# Designing a minibinder against dihydrodipicolinate reductase

The surface covered by this 69-residue minibinder includes a short helix, a loop just before it, and nearby strands and turns, where greasy side chains lie among charged ones. It belongs to a target annotated as dihydrodipicolinate reductase from Alphaproteobacteria. All structures and binding outcomes here come from computation, not experiment.

Target sequence: MMKLNTVIMTAITVACLGMSTAFADVYMTGKEVAALVVGNTIEGQYRECTIGRKDFSEFFDEDGTVRGRERECRMTGNWTTYGGSWKVEDGKFCVYLGSDRTSGCFDYQVDEDGTLRRFNEEGAMDLMFKIYDGNPNNL

Starting binder: LPNILKGDLTPEQIERYREIVIDSELSADDKPQAFVVLHKLEHEGPASASPGQLRNLAEIIDLAERLMQ

Predicted structure:
Amino acid sequence: MMKLNTVIMTAITVACLGMSTAFADVYMTGKEVAALVVGNTIEGQYRECTIGRKDFSEFFDEDGTVRGRERECRMTGNWTTYGGSWKVEDGKFCVYLGSDRTSGCFDYQVDEDGTLRRFNEEGAMDLMFKIYDGNPNNL
Amino acid sequence: LPNILKGDLTPEQIERYREIVIDSELSADDKPQAFVVLHKLEHEGPASASPGQLRNLAEIIDLAERLMQ
């Protein structure tokens, strides 16, 4: 009997779509995002390791630069480093890490547990991260 | 602060507290919590924040102001 699976799939789909549309009026200002990340380090929320996922950390310097490191999740060994820039423009926080990485201006929300969520131009969440004081990874 | 504990802030007061948090040397753990409560008060009104959230905001603002001295 296949009846049980159909109901579960429908409920899951509706819940996911509802989250992406509810946050337009409660986005942080670009200045608020800068106040959180500049001088500090972001680290992605660790999730289950799947193909293509990376561990990453990014330090946002007061001089407008970003220094990052990444490697395939669950791997040990050397990090790949990268750099870029940030700015506040038109009330949004913008990050430019190169053509093959994040580039653009985004909307952000913060959860009560201090987790930040980033949303792309389509309103989809494309990043979750936490903030750590300073430059603990010496990037 | 007594107005923070009741959540009865004017838009001008909310903006002033936002700027205090933005400009402060508060830790990465405190700023997000303050912004969450300020956004609730600004967009959803005083009933949207719990008494604990309001107390937490008041403590964070007090700390921010002390650090600026």

From the binder's second helix, R18 forms a salt bridge with target E32, and I22 rests on target K31, E32 and A35. Its third helix runs across the site, with F35 against target E32 and L36, and H39 against target V26 and M28. Each trial is compared with the reference, the best design up to that point. Mutations always refer to the binder.

## Around the target's helix

Trial 1 combines R18K and I22F in the second helix with A28L in the third, and is predicted to diminish binding. The variant has no dependable pose. Lysine keeps the charge that pairs with target E32 but has less reach than arginine, while the other mutations add bulk against the target's helix and near its I131 and Y132. Any of them could be responsible.

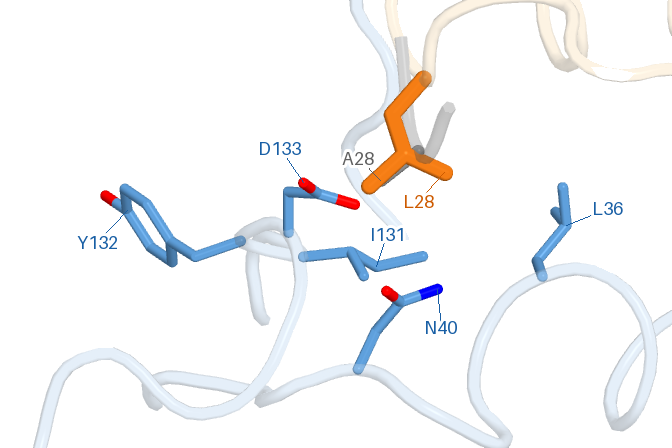
A28L beside target L36, N40, I131, Y132 and D133, with the old side chain gray, the new one orange and target residues blue. Throughout, dashed lines are the polar contacts of just the one model drawn; only those that persist from model to model count as bonds in the text.

In trial 2, F35A sharply decreases predicted affinity. The phenylalanine ring lies against target E32 and L36, and with only a methyl group in its place the binder cannot be positioned reliably. The ring probably supplies buried nonpolar surface that the interface depends on.

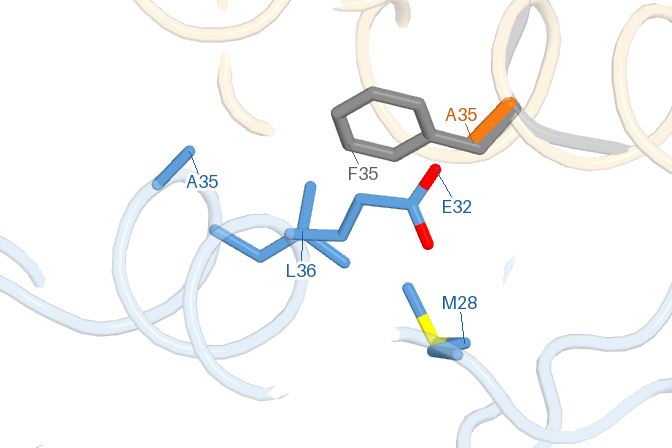
F35A, overlaid on the reference pose, near target M28, E32, A35 and L36.

Trial 3 tests F35K, a much poorer predicted binder, again with an uncertain placement. Lysine is long and could in principle pair with target E32, but a flexible, charged chain appears to be no substitute for a flat ring against target L36.

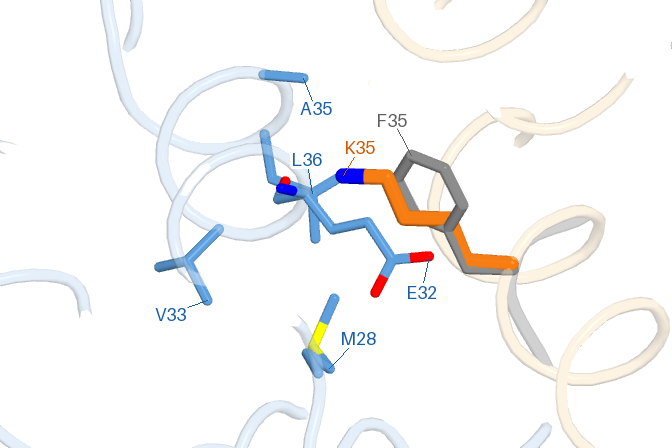
F35K, overlaid on the reference pose, near target M28, E32, V33, A35 and L36.

I22E, in trial 4, is predicted to diminish binding greatly, and no clear pose emerges. Isoleucine covers target A35 and lies along target K31 and E32. Glutamate likely fails to replace that greasy contact and brings a negative charge close to the target's own E32.

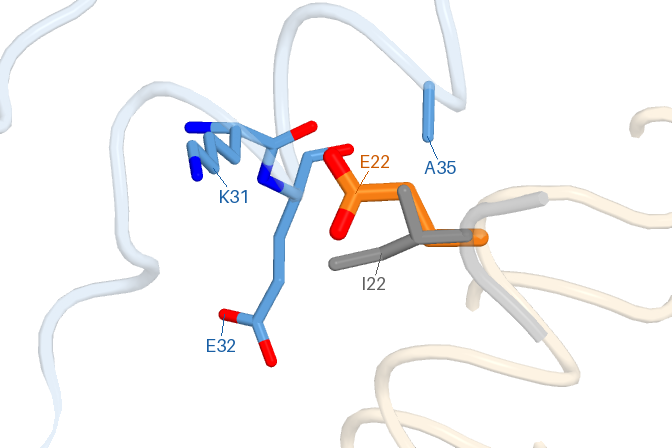
I22E, overlaid on the reference pose, near target K31, E32 and A35.

## Along the binder's third helix

Trial 5 makes H43N, and predicted affinity is essentially unchanged. The histidine, near the end of the third helix, has no consistent target contact, whereas asparagine touches target V26. This peripheral contact seems to add little, and the starting design remains the reference.

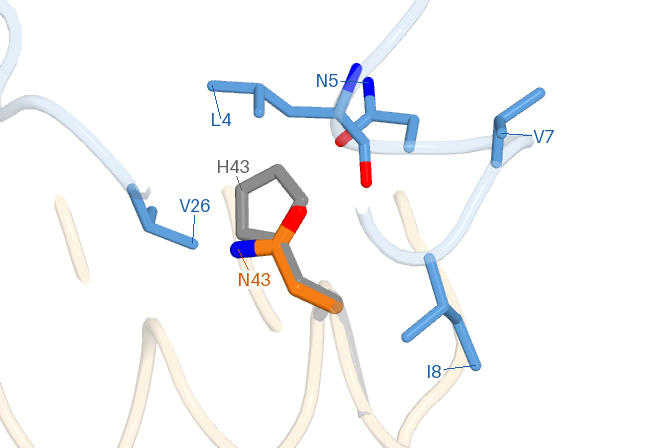
H43N, with the old binder overlaid on the new pose, near target L4, N5, V7, I8 and V26.

Trial 6 introduces P32M, which is predicted to boost binding greatly. Proline touches only target L36, while methionine extends to target V110, G114 and L116. A long, flexible nonpolar chain plausibly fills this patch, where glycine leaves room, and removing proline may also ease the helix. Binder F35 and K31 gain packing on target A35. The design improves even though binder A28 loses its packing on target I131 and its backbone hydrogen bond to D133, and binder K31 its bond to the target backbone. This variant becomes the reference.

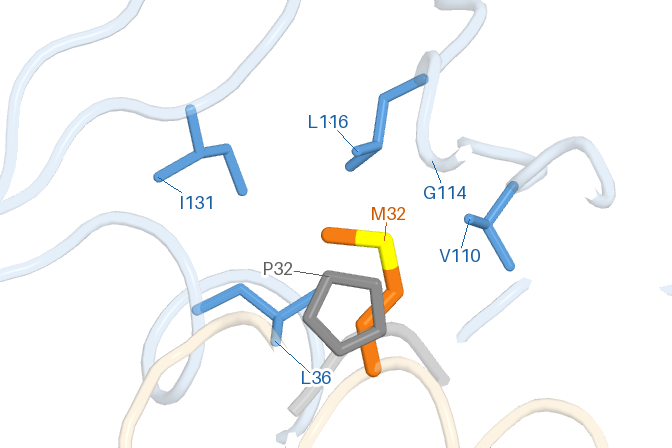
P32M among target L36, V110, G114, L116 and I131.

With F35Y, H43N and the loop mutation S50R, trial 7 yields a far poorer predicted binder that lacks a trustworthy pose. In the reference, F35 nestles among target M28, E32, A35 and L36, H43 now touches target V26, and S50 makes no regular contact. A hydroxyl on the enclosed ring is a plausible culprit, but this trial cannot separate the mutations.

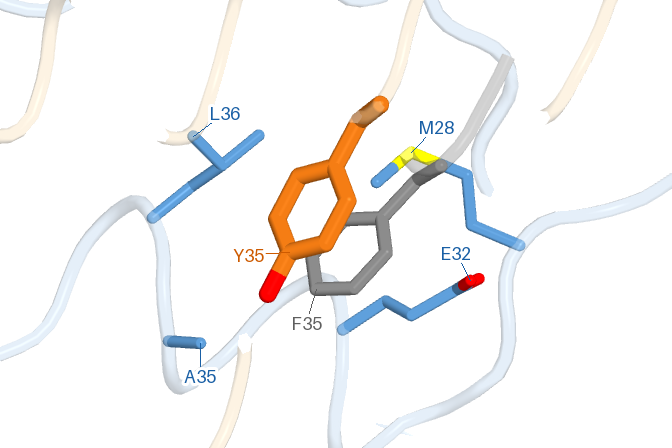
F35Y beside target M28, E32, A35 and L36.

Predicted affinity decreases steeply in trial 8, which places A28E, K31Q and K40R along the third helix. The variant's position is unresolved. Binder A28 only grazes target L36, N40 and I131, K31 rests on target A35, and K40 just brushes target E112. Glutamate near the acidic target D133 could be costly, as could the shorter side chain at 31.

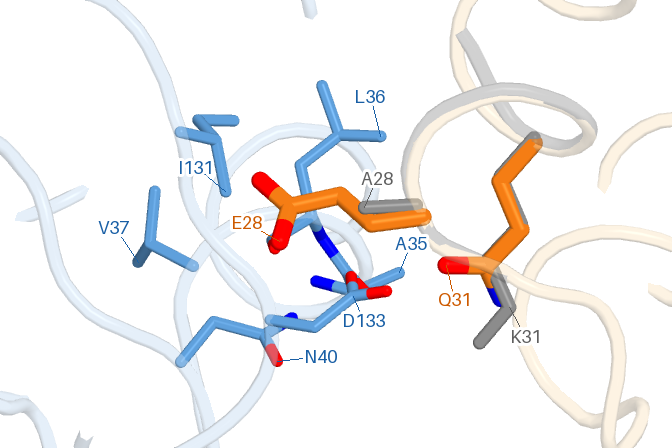
A28E and K31Q, overlaid on the reference pose, near target A35, L36, V37, N40, I131 and D133.

Trial 9 brings together I22R, K31Q and F35E, and is predicted to diminish binding severely, with no convincing pose. All three original residues pack on target A35. Putting charges at 22 and 35 probably spoils the nonpolar cover over the target's helix, consistent with the single mutations at those positions.

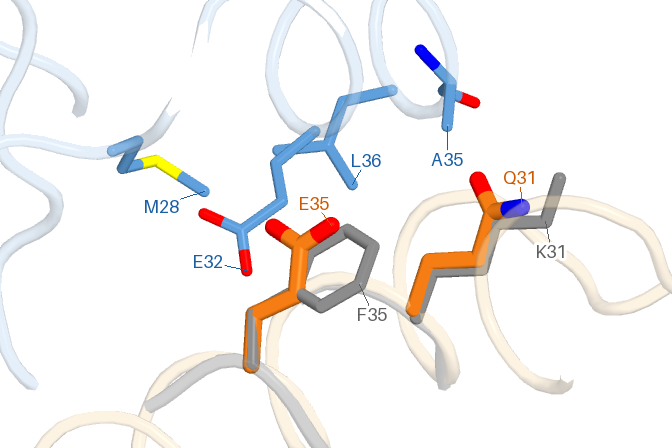
F35E and K31Q, overlaid on the reference pose, near target M28, E32, A35 and L36.

In trial 10, D29N and H43N in the third helix join D62E in the fourth, and predicted affinity increases. None of the new side chains holds a steady target contact, and position 43 lets go of target V26. Elsewhere, binder H39 gains a hydrogen bond to the backbone of target Y27, while binder V36 leaves target V110. A subtle reseating may help, but the contacts do not show which mutation matters. All three are carried forward in the new reference.

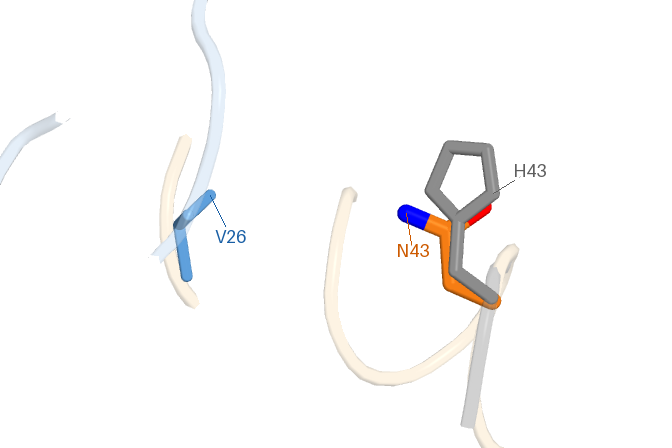
H43N next to target V26.

Trial 11 changes the third helix with K31L, M32I and E44M, giving a much poorer predicted binder. Leucine packs on target A35 and L36 but cannot make the hydrogen bond to the A35 backbone that lysine has in this reference. Isoleucine keeps target V110 and G114 and adds L36, and position 44 stays out of contact.

Binder F35 loses target A35, and H39 loses its bond to target Y27. New contacts at the edges, including a salt bridge from binder K40 to target E112, do not compensate. The branched side chains may shift the helix away from its better fit.

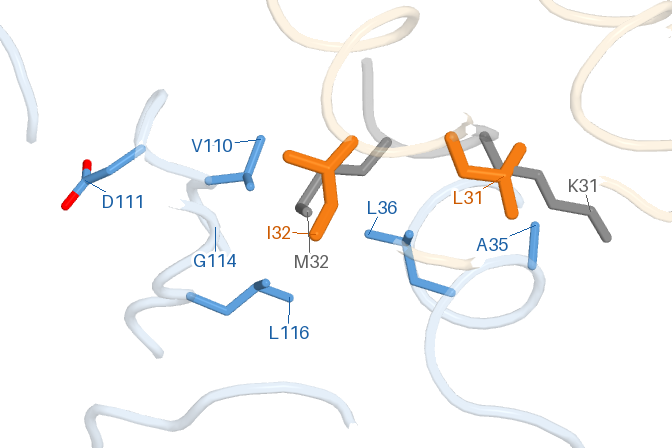
M32I and K31L beside target A35, L36, V110, D111, G114 and L116.

## The binder's loops and outer surface

G52A, in trial 12, leaves predicted affinity about level. Alanine generally suits a helix better than glycine, but neither residue at this fourth-helix position engages the target. A salt bridge appears between binder E19 and target K31 without evident benefit, and the reference stands.

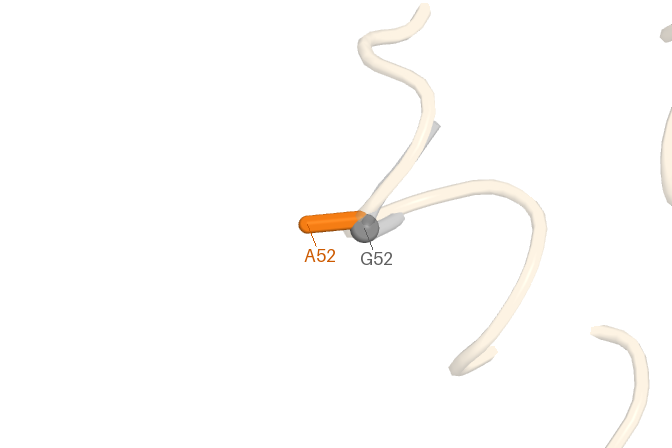
G52A, with no target residue close enough to draw.

Trial 13 tries D30L, which is neither a better nor a poorer predicted binder. Although position 30 belongs to the third helix, both aspartate and leucine stay clear of the target, so the added greasy surface has no partner there. Binder A28 picks up packing on target L36, to no apparent effect.

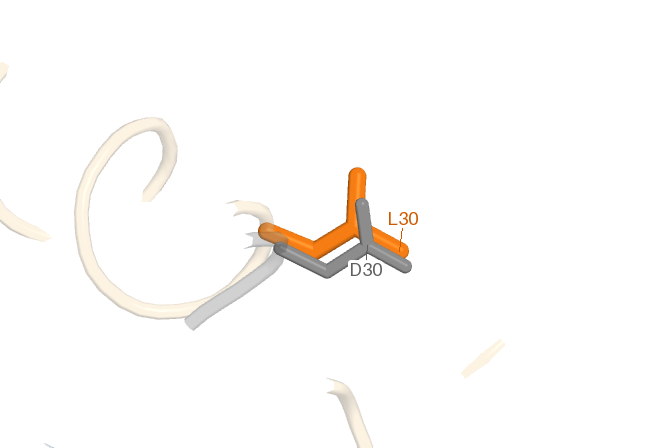
D30L, with no target residue in range.

For E25P in trial 14, predicted affinity holds steady. The position lies in the loop between the second and third helices and makes no lasting target contact with either residue. The loop seems to accept the more rigid proline without gaining from it.

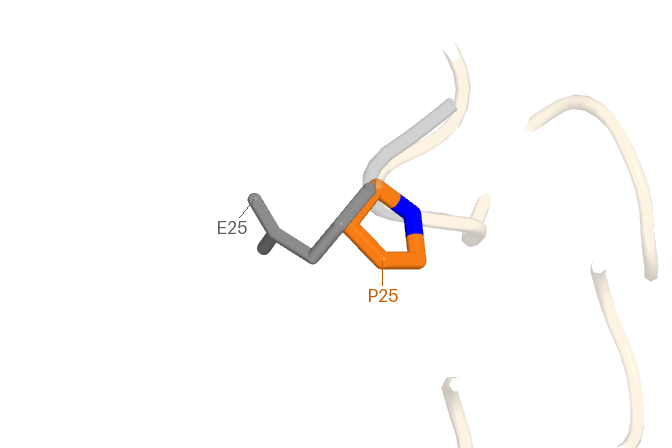
E25P, shown without target residues because none is near.

Trial 15 pools E25P, D30L and G52A and is predicted to bind about as well as the reference. All three remain off the interface, and binder A28 again meets target L36. These individually neutral mutations do not add up to a gain.

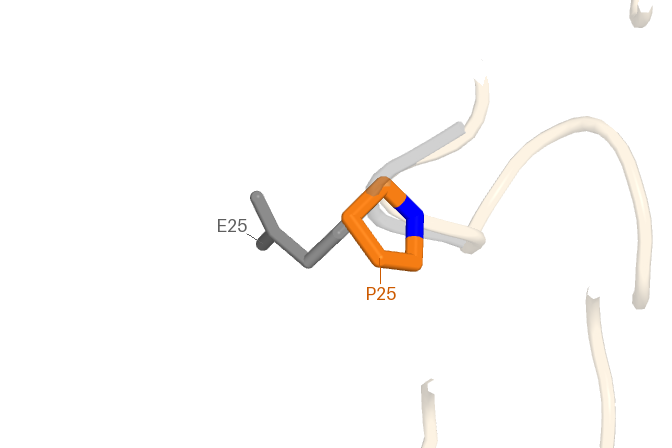
E25P in the combined variant, with no target residue nearby.

Trial 16 pairs N3D in the first helix with the loop mutations E25P and A47D, and predicted affinity barely moves. None of these positions engages the target before or after, which probably explains why the extra negative charge is tolerated. The trial 10 design is still the reference.

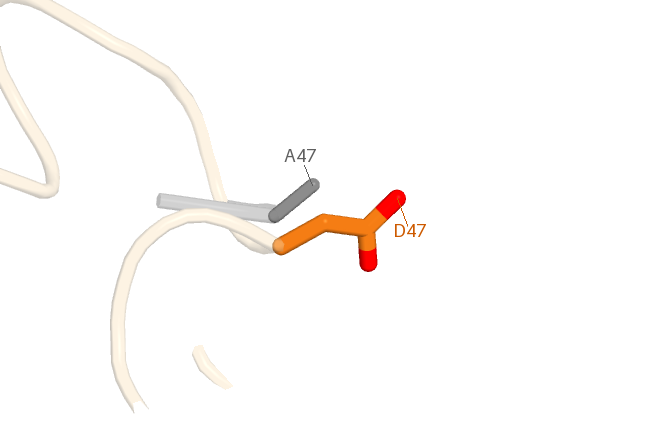
A47D, with no target residue near enough to show.

## The face over target E32 and A35

In trial 17, A28H, K31R and F35Y are together predicted to diminish binding strongly, and the pose becomes unreliable. Each enlarges a third-helix side chain: A28 skims target L36, N40, I131 and D133, K31 bonds to the backbone of target A35, and F35 sits against the target's helix. Crowding is a reasonable guess, though it cannot be pinned on one mutation.

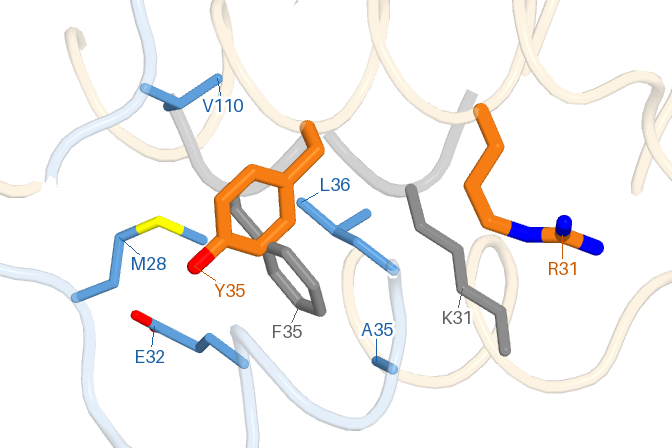
F35Y and K31R near target M28, E32, A35, L36 and V110.

Trial 18, with R18P, I22P and E44G, gives a far poorer predicted binder with no settled placement. The prolines remove the salt bridge to target E32 and the isoleucine packing on target K31, E32 and A35. They probably also distort the second helix, while glycine at the noncontacting position 44 may loosen the third.

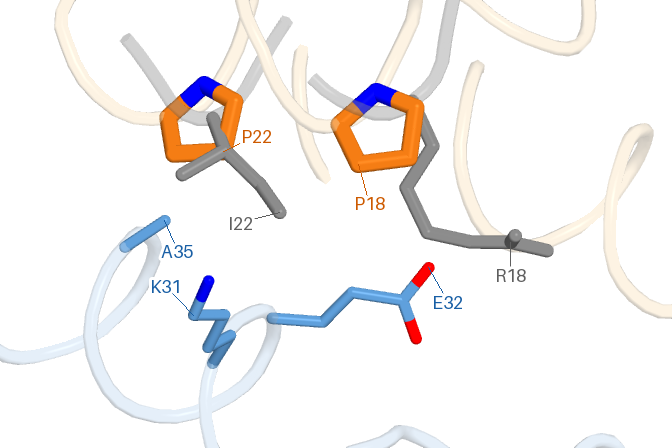
R18P and I22P, overlaid on the reference pose, near target K31, E32 and A35.

Trial 19 makes F35Y alone, and predicted affinity decreases sharply. Tyrosine still packs on target M28, E32 and L36 and adds a hydrogen bond to the E32 backbone, but it loses target A35. Binder H39 gives up its packing on target E32 and its bond to target Y27, and added contacts from binder K31, M32 and V36 do not offset this. Accommodating the hydroxyl apparently displaces the surrounding fit. This mutation could be enough to explain trials 7 and 17, although their other mutations may also contribute.

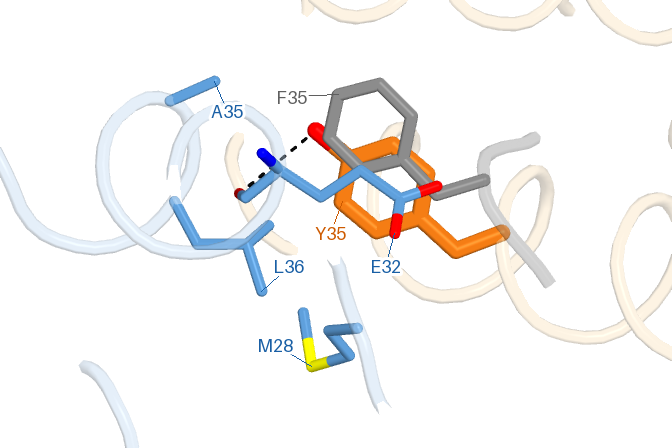
F35Y against target M28, E32, A35 and L36.

## What the target wants from a binder

The best design comes from trial 10 and carries D29N, P32M, H43N and D62E. It is a much better predicted binder than the start, with a confidently modelled interface.

Final binder: LPNILKGDLTPEQIERYREIVIDSELSANDKMQAFVVLHKLENEGPASASPGQLRNLAEIIELAERLMQ

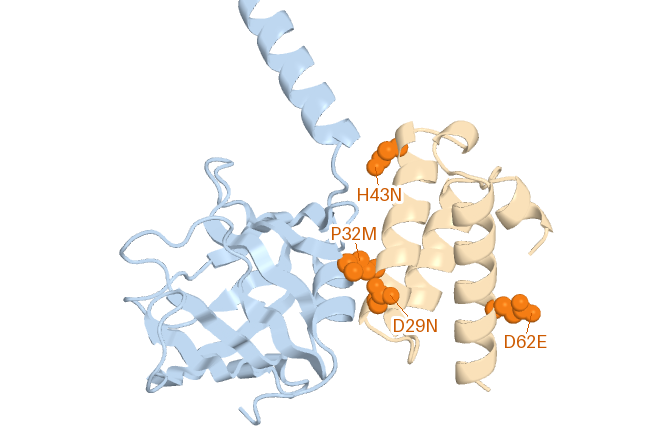
The whole final complex, with the target pale blue, the binder pale orange and side chains that differ from the start as orange spheres.

The predictions favor a nonpolar core on the binder. Position 35 wants phenylalanine against target M28, E32, A35 and L36, since alanine, lysine and even tyrosine each do much worse. Position 22 suits isoleucine over the target's helix, and position 32 suits methionine reaching target V110 and G114, the only single mutation with a clear predicted gain.

Around this core, the best model has binder R18 pairing with target E32, K31 bonding to the backbone of target A35, and H39 packing on target V26 and M28 while bonding to E32 and the Y27 backbone. The case for these is less direct, because R18 and K31 change only alongside other residues and H39 is never mutated.

The predictions argue against charge at binder positions 22 and 35 and against a hydroxyl on the central ring. More tentatively, they disfavor prolines in the second helix and extra bulk at position 28. Positions 3, 25, 30, 47 and 52 tolerate the changes tried but offer no predicted gain.